# Fitting a minibinder to orotate phosphoribosyltransferase

The starting design is a 66-residue minibinder with three helices. Its third helix lies along a largely hydrophobic surface of the target, orotate phosphoribosyltransferase from Cyanophyceae, while the other two touch the margins. All structures and changes in binding described here come from computation, not from experiments.

Target sequence: MQASGAVFNYYVDLRQIISDPNLFHRVLHSYGALLEGLDFDRIAGIPYGSLPTATGLSLALHKPLIYPRKEVKAHGARRLIEGDFNDGDRVVVVDDILITGGSVLEGISKLESSGLVVEDVVVFIDHGGQRDRRARERLQGAGYRVHAVLDIETITRTLVAAGRLTAEQAAVLA

Starting design: SGLTAEQMLRMAIELYNDEGLPDLANSTAEKLEEAEEDDDDDEDEEYYYIVFLFALAAIALLKAQQ

Computed backbone of the complex, before any changes:
């Protein structure tokens, strides 16, 4: 149970949410709002938790979908990436939650070593938020813009205002 | 710090039910039953925290859009 697989421990259950099409559509819309105005050729989902979301965004925005493989086969010229692309294509990377940034950076490394250009990363939740900016700064320091639909402070503040959390519960979480 | 997996999952179930999302509440209840049976695996605690966080985020998103 050595936790060297932190990426796998945060392989998340957006899969629950995708089983409610109305909620899933709202989630996709919120990502789409962040992607509006960005100039890019393709969407890459970080496997595996974000792949349904990346698929939905690909269809909604009419942008081709690719993803970096989790395991690499020993054949073919494009072993690191599933899907078609051209050298120099600009790719927006989609993931579900930003905790350490490790899984995102691993996926980006595969994309860039394959000749793709990554400038933007979009996530549903920035878990560190304002209190812990290390993951965001890690990605930004490596040259990537980070976009998040929600951060932990926004989540808790919204739920307190809606009467769904007490201020004490929010303080424990944020 | 202060919330157990059981507490987090019960909160998520309540949030989903209050928002009229009974299928997600039921799916979360299945995870609660698993958490009560699987007390020897600390990786499960991180998993259940993430389940809870996505429930909070989903409900926050819905409230912000209303």
């Amino acid at each position: 149970m050595q936790a060297s697989g932190a990426v796998f421990n945060y392989y998340v259950d957006l899969r629950q949410i995708i089983s409610d099409p109305n909620l899933f559509h709202r989630v996709l819309h919120s990502y789409g709002a962040l992607l509006e105005g960005l100039d890019f050729d393709r969407i890459a989902g970080i496997p595996y938790g974000s792949l349904p979301t990346a698929t939905g965004l690909s269809l909604a925005l009419h942008k081709p979908l690719i993803y970096p493989r989790k395991e690499v086969k020993a054949h073919g010229a494009r072993r690191l990436i599933e899907g078609d692309f051209n050298d120099g294509d600009r790719v927006v990377v989609v993931d579900d939650i930003l905790i350490t940034g490790g899984s995102v950076l691993e996926g980006i490394s595969k994309l860039e070593s394959s000749g793709l250009v990554v400038e933007d990363v979009v996530v549903f939740i920035d878990h560190g938020g304002q209190r812990d900016r290390r993951a965001r700064e890690r990605l930004q320091g490596a040259g990537y813009r980070v976009h998040a639909v929600l951060d932990i402070e926004t989540i808790t503040r919204t739920l307190v205002a809606a009467g769904r959390l007490t201020a004490e519960q929010a303080a424990v979480l944020a | 710090s202060g919330l157990t997996a059981e507490q987090m999952l019960r909160m998520a179930i309540e949030l989903y039910n209050d928002e009229g999302l009974p299928d997600l509440a039921n799916s979360t209840a299945e995870k609660l039953e698993e958490a009560e049976e699987d007390d020897d695996d600390d990786e499960d605690e991180e998993y259940y925290y993430i389940v809870f966080l996505f429930a909070l985020a989903a409900i926050a998103l819905l409230k912000a859009q209303q």

On the third helix, binder F54 sits among target L14, I17, I97, F124 and I125, and binder L56, I59 and A60 meet target L159. At the edges, binder E19 pairs with target R164, and binder K31 with target D13. Each trial makes one or more swaps in the baseline, the best design so far.

## Trial 1

What does L to F at position 24 do? It is predicted to be harmful. Binder L24, on the second helix, rests against target Q16, and the ring also reaches target I17, D20 and L23. Meanwhile, binder F54 loses target I17 and binder A58 loses target L23, so the ring may be competing with the third helix for the same surface.

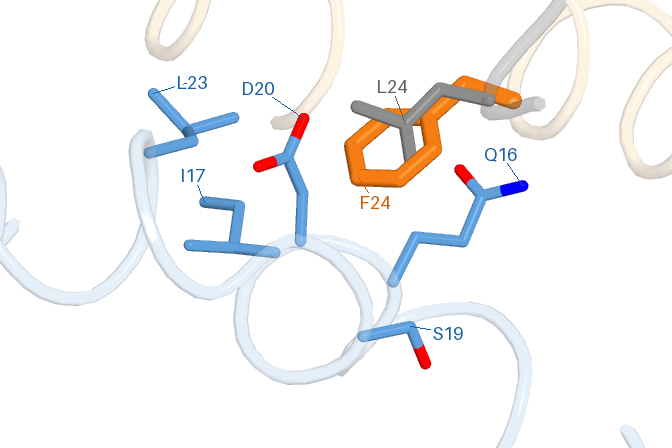
L to F at position 24 near target Q16, I17, D20 and L23, with the old side chain gray, the new one orange and target residues blue. Each close-up shows one of several predicted models, with close polar atoms joined by dashes; the text counts only contacts that most of the models share.

## Trial 2

How does the design take E to I at position 46 with L to Y at position 62? The pair is computed to be strongly unfavorable. Binder position 46 loses its faint touch on target Y10, while Y62 meets target L23 and R26 just as leucine does. Binder K31, Y47 and V51 all lose hold of target D13. The helix may have shifted, but neither swap can be singled out.

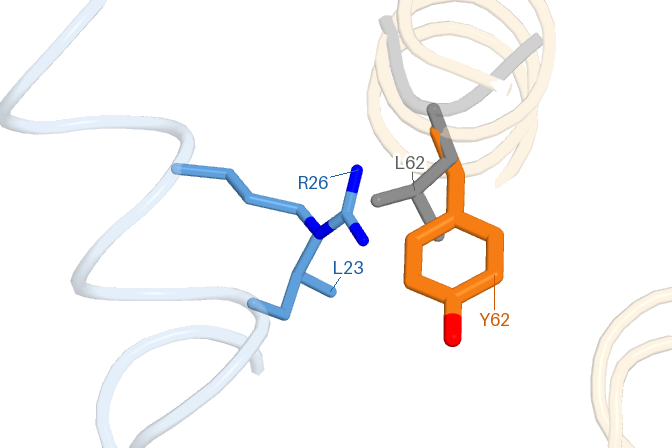
L to Y at position 62, beside target L23 and R26.

## Trial 3

What comes of L to R at position 56? This is predicted to be very harmful. Binder L56 lies against target L159, and with arginine the binder has no reliable placement. A long, charged side chain probably suits this snug, oily site poorly.

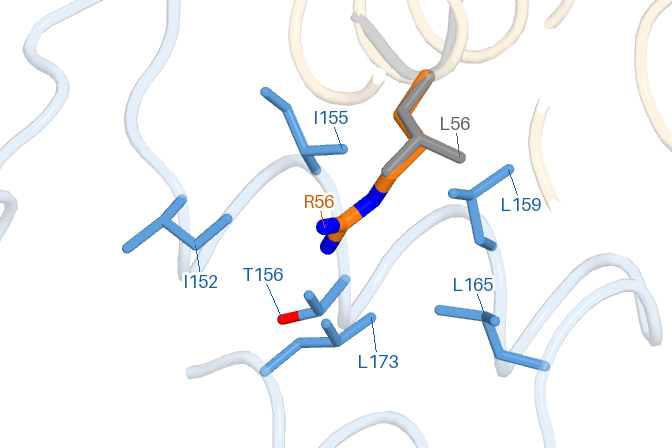
L to R at position 56, among target I155, L159, L165 and L173.

## Trial 4

What about E to D at position 19 with L to V at position 61? Together they are predicted to be harmless but bring no gain, so the baseline stays. Binder D19 preserves the salt bridge to target R164. Binder V61 keeps target V27 and F124 and trades S30 for R26. Both swaps shorten a side chain while keeping its character, which may explain the tolerance.

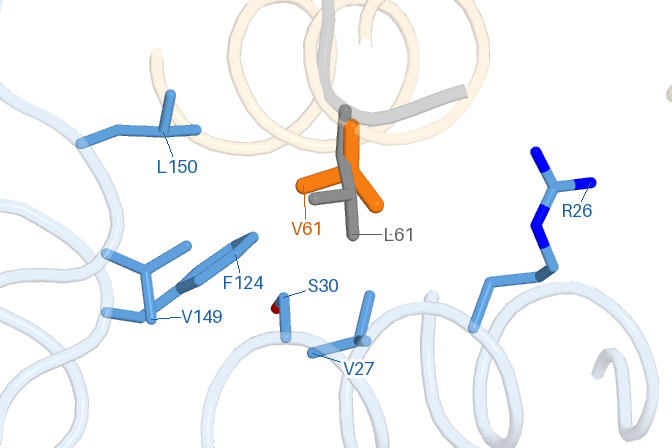
L to V at position 61, near target R26, V27, S30 and F124.

## Trial 5

How do E to F at position 19 and L to I at position 62 fare? They are computed to be favorable, and both enter the baseline. Binder F19 gives up the salt bridge and only grazes target R164, while neighboring binder D18 now lies against that arginine. Binder I62 keeps target L23 and R26. Elsewhere, binder Y49 gains target L173 and binder K63 gains target T158, which may account for the improvement, though neither swap is tested alone.

The polar links from binder K31 and Y47 to target D13 vanish here too, so they appear dispensable.

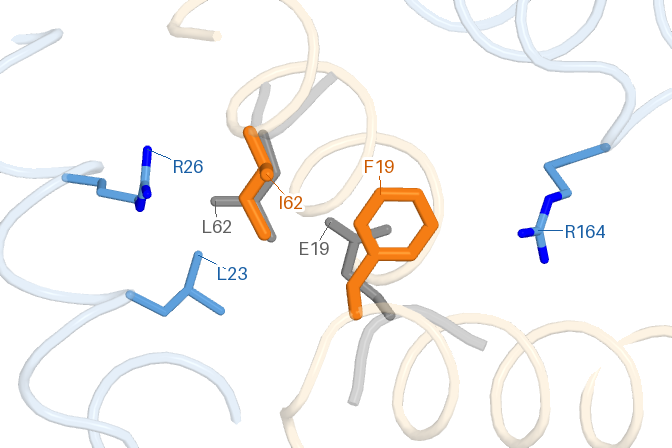
L to I at position 62 and E to F at position 19, with target L23, R26 and R164.

## Trial 6

What follows from L to W at position 15, E to Y at position 43 and L to Y at position 56? The set is predicted to be severely harmful. In the baseline, binder L15, E43 and L56 touch target R164, Q2 and L159, respectively. With the aromatic replacements, no convincing complex forms. Crowding at position 56 would fit the arginine result, but any of the swaps could contribute.

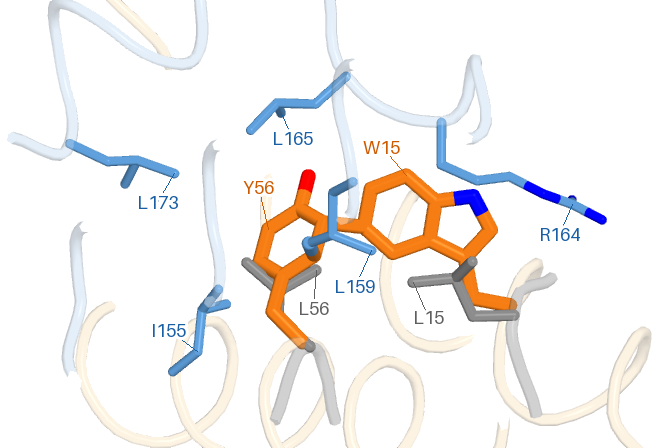
L to Y at position 56 and L to W at position 15, near target L159, R164 and L165.

## Trial 7

What is the effect of M to Y at position 11 with Y to L at position 47? The combination is computed to be unfavorable. Binder M11 only skims the target, whereas Y11 hydrogen bonds to the backbone of target R164 and leans on L165. However, binder position 47 lets go of target N9 and V12, and binder Y49 loses target L173. A new hydrogen bond does not guarantee a better design.

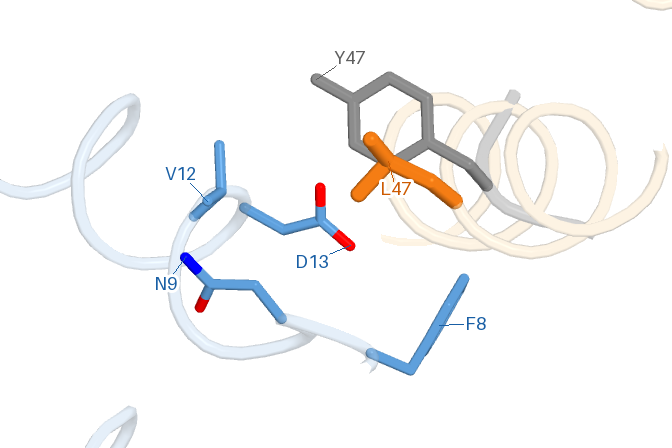
Y to L at position 47, near target F8, N9, V12 and D13.

## Trial 8

And Y to N at position 47, by itself? This swap is predicted to be neutral and is not kept. Binder N47 just brushes target F8 and N9, and binder S27 loses its hydrogen bond to target Q16. The tyrosine's packing thus seems optional, which casts some suspicion on position 11 in trial 7, although leucine and asparagine need not behave alike.

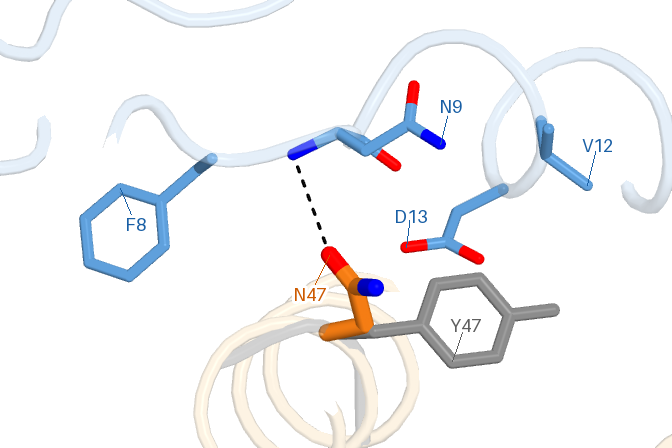
Y to N at position 47, near target F8, N9, V12 and D13.

## Trial 9

What happens with L to F at position 3 and A to V at position 57? The result is computed to be highly unfavorable. Binder L3 lies in a loop with little target contact, while A57 fits against target F124, I125 and I155. After the swaps, the binder's position is uncertain. Valine's branch may not fit where a methyl group does, though that swap is not isolated.

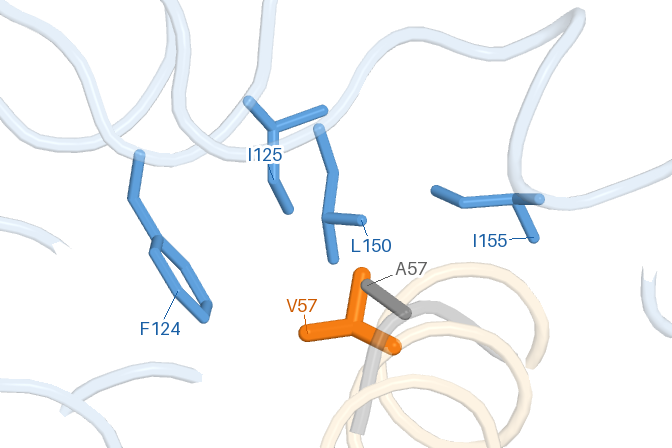
A to V at position 57, facing target F124, I125 and I155.

## Trial 10

Where do E to D at position 46, I to T at position 50 and A to W at position 60 lead? They are predicted to be very harmful. Binder E46 is peripheral, I50 touches target D13, and A60 nestles against target I155 and T158. The variant finds no dependable docking arrangement. Tryptophan in an alanine's space is a plausible cause, but the other swaps may share the blame.

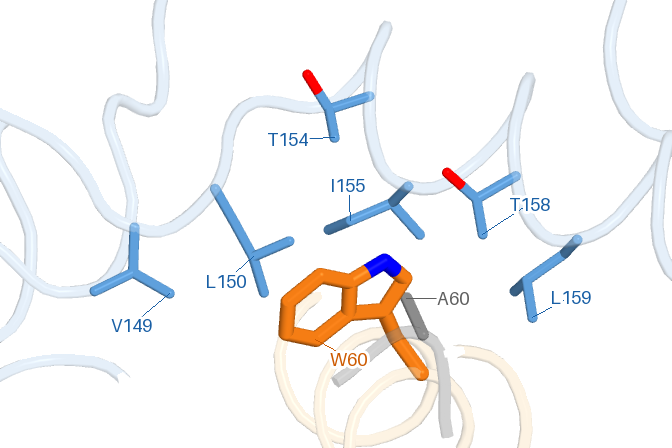
A to W at position 60, near target T154, I155, T158 and L159.

## Trial 11

How does L to F at position 24 behave on the present baseline? Again it is predicted to be harmful. The ring extends from target Q16 to I17 and D20, while binder Y49, I62 and K63 lose target L173, R26 and T158, respectively. In both backgrounds, extra bulk here seems to cost the third helix some of its packing.

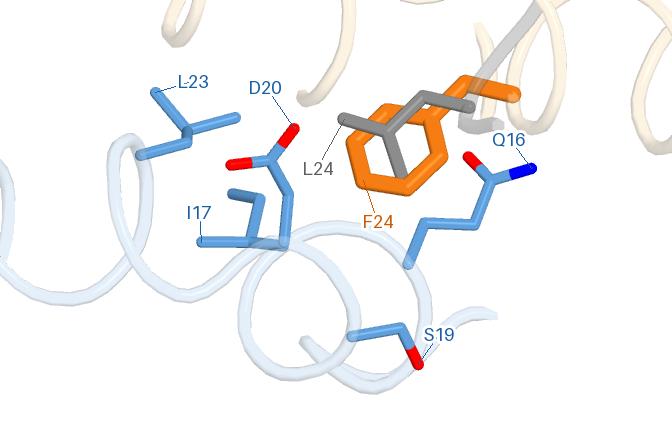
L to F at position 24, near target Q16, I17 and D20.

## Trial 12

What do D to V at position 18, Y to K at position 47 and Y to E at position 49 do together? They are computed to be strongly unfavorable. Binder V18 cannot keep aspartate's salt bridge to target R164, and K47 makes no lasting contact. Binder E49 loses the tyrosine's hydrogen bond to target H127 and its packing on target L173. Since position 47 tolerates asparagine, positions 18 and 49 are the likelier culprits.

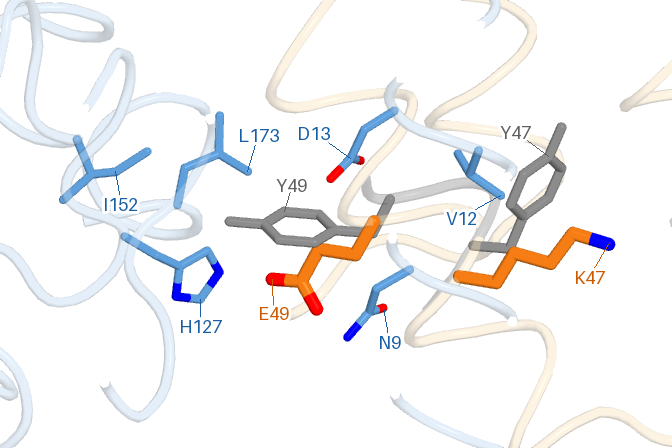
Y to K at position 47 and Y to E at position 49, with target N9, V12, H127 and L173.

## Trial 13

What does I to Y at position 50 bring? It is predicted to be helpful and joins the baseline. Binder I50 touches target D13, whereas the tyrosine reaches target V12, I97, I99 and H127. Binder F54 also picks up target V12. The longer aromatic side chain probably covers hydrophobic surface that isoleucine cannot reach.

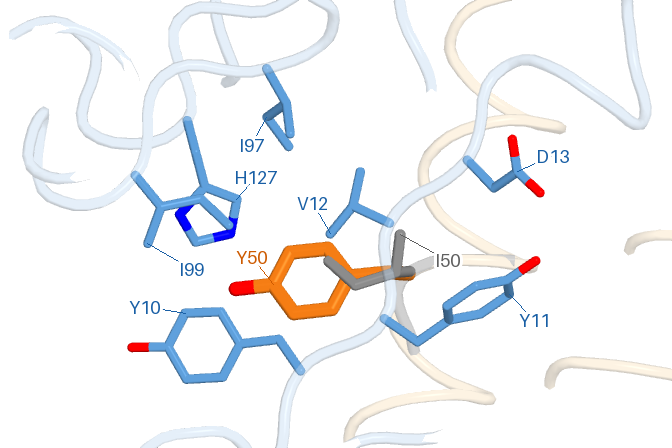
I to Y at position 50, near target V12, D13, I97, I99 and H127.

## Trial 14

What about L to Q at position 3, S to H at position 27 and F to E at position 54? This set is predicted to be severely harmful. Binder Q3 loses a marginal contact with target Q169, and H27 settles against target Q16. Binder E54 hydrogen bonds to the backbone of target R15, Q16 and I17 but abandons target V12, I97, F124 and I125. Putting a charge in place of that buried ring is the likeliest cause, though it is not tested alone.

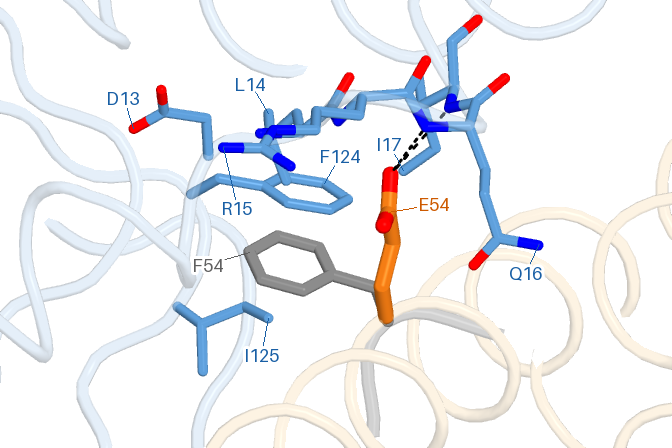
F to E at position 54, among target L14, R15, Q16, I17, F124 and I125.

## Trial 15

How does D to P at position 18 turn out? It is computed to be highly unfavorable. The salt bridge from binder D18 to target R164 disappears, as it does with valine, and binder L15, Y49 and K63 also lose contacts. The missing charge may matter in both variants, and proline may additionally distort the first helix.

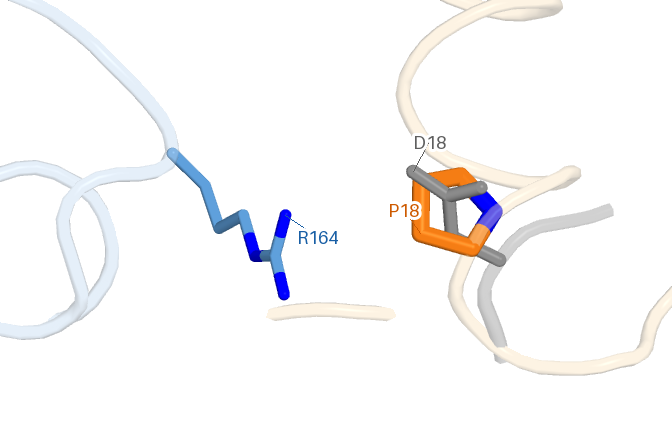
D to P at position 18, beside target R164.

## Trial 16

What comes of M to I at position 11, K to I at position 63 and A to L at position 64? The swaps are predicted to be helpful, and all pass into the baseline. Binder I11 rests on target Q169, which methionine only skims. Binder I63 keeps target T158, and L64 reaches it where alanine has no stable contact. Binder L3 also gains target Q169 and V172. Added nonpolar packing at the edges may explain the gain, but the credit cannot be divided.

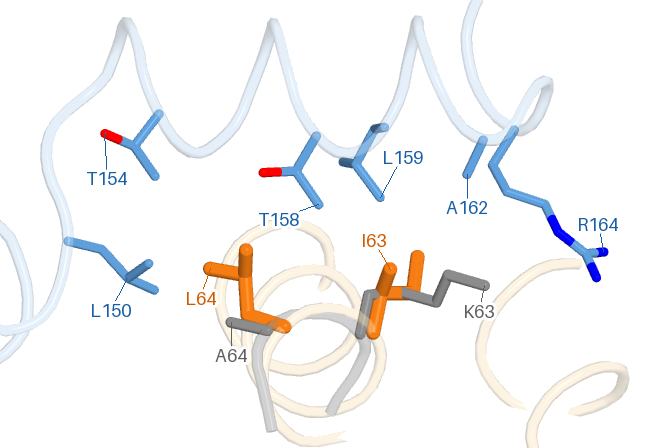
K to I at position 63 and A to L at position 64, near target T158, L159 and A162.

## Trial 17

What does L to I at position 21 change? It is predicted to be harmless, with no gain, and is not kept. In this loop, binder L21 lightly touches target D20 and L23, while isoleucine sits against D20. Exchanging similar side chains at the rim appears to matter little.

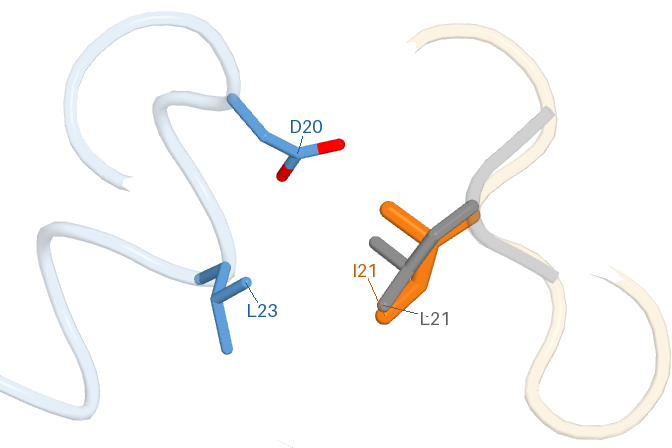
L to I at position 21, near target D20 and L23.

## What this target wants

The best design comes from trial 16 and carries I11, F19, Y50, I62, I63 and L64. It is computed to be far more favorable than the start, with a confidently modelled interface.

Final design: SGLTAEQMLRIAIELYNDFGLPDLANSTAEKLEEAEEDDDDDEDEEYYYYVFLFALAAIALIILQQ

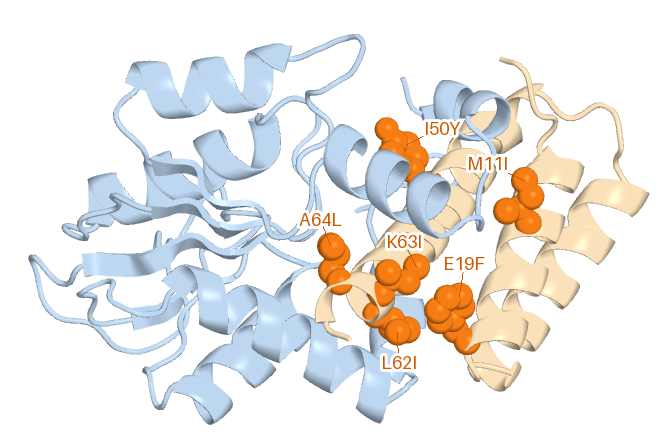
The final complex, with the target pale blue, the binder pale orange and side chains that differ from the start as orange spheres.

The predictions favor a mostly hydrophobic third helix with aromatic rings in particular places. Binder F54 occupies the patch around target L14, I17, I97, F124 and I125, Y50 extends to target I97 and I99, and Y49 bonds to target H127 while covering L173. Binder L56 suits the surface around target L159, and small alanines at 57 and 60 appear to let the helix lie close to target I155, though they are only changed in combination.

Toward the edges, the predictions favor aliphatic side chains at binder positions 61 to 64 and an aspartate at 18 facing target R164. Binder positions 21 and 47 look more forgiving. They argue against phenylalanine at 24, proline at 18 and arginine at 56, and less directly against charge at 49 or 54 and added bulk at 56, 57 or 60. New contacts are least promising when they come at the expense of the third helix's packing.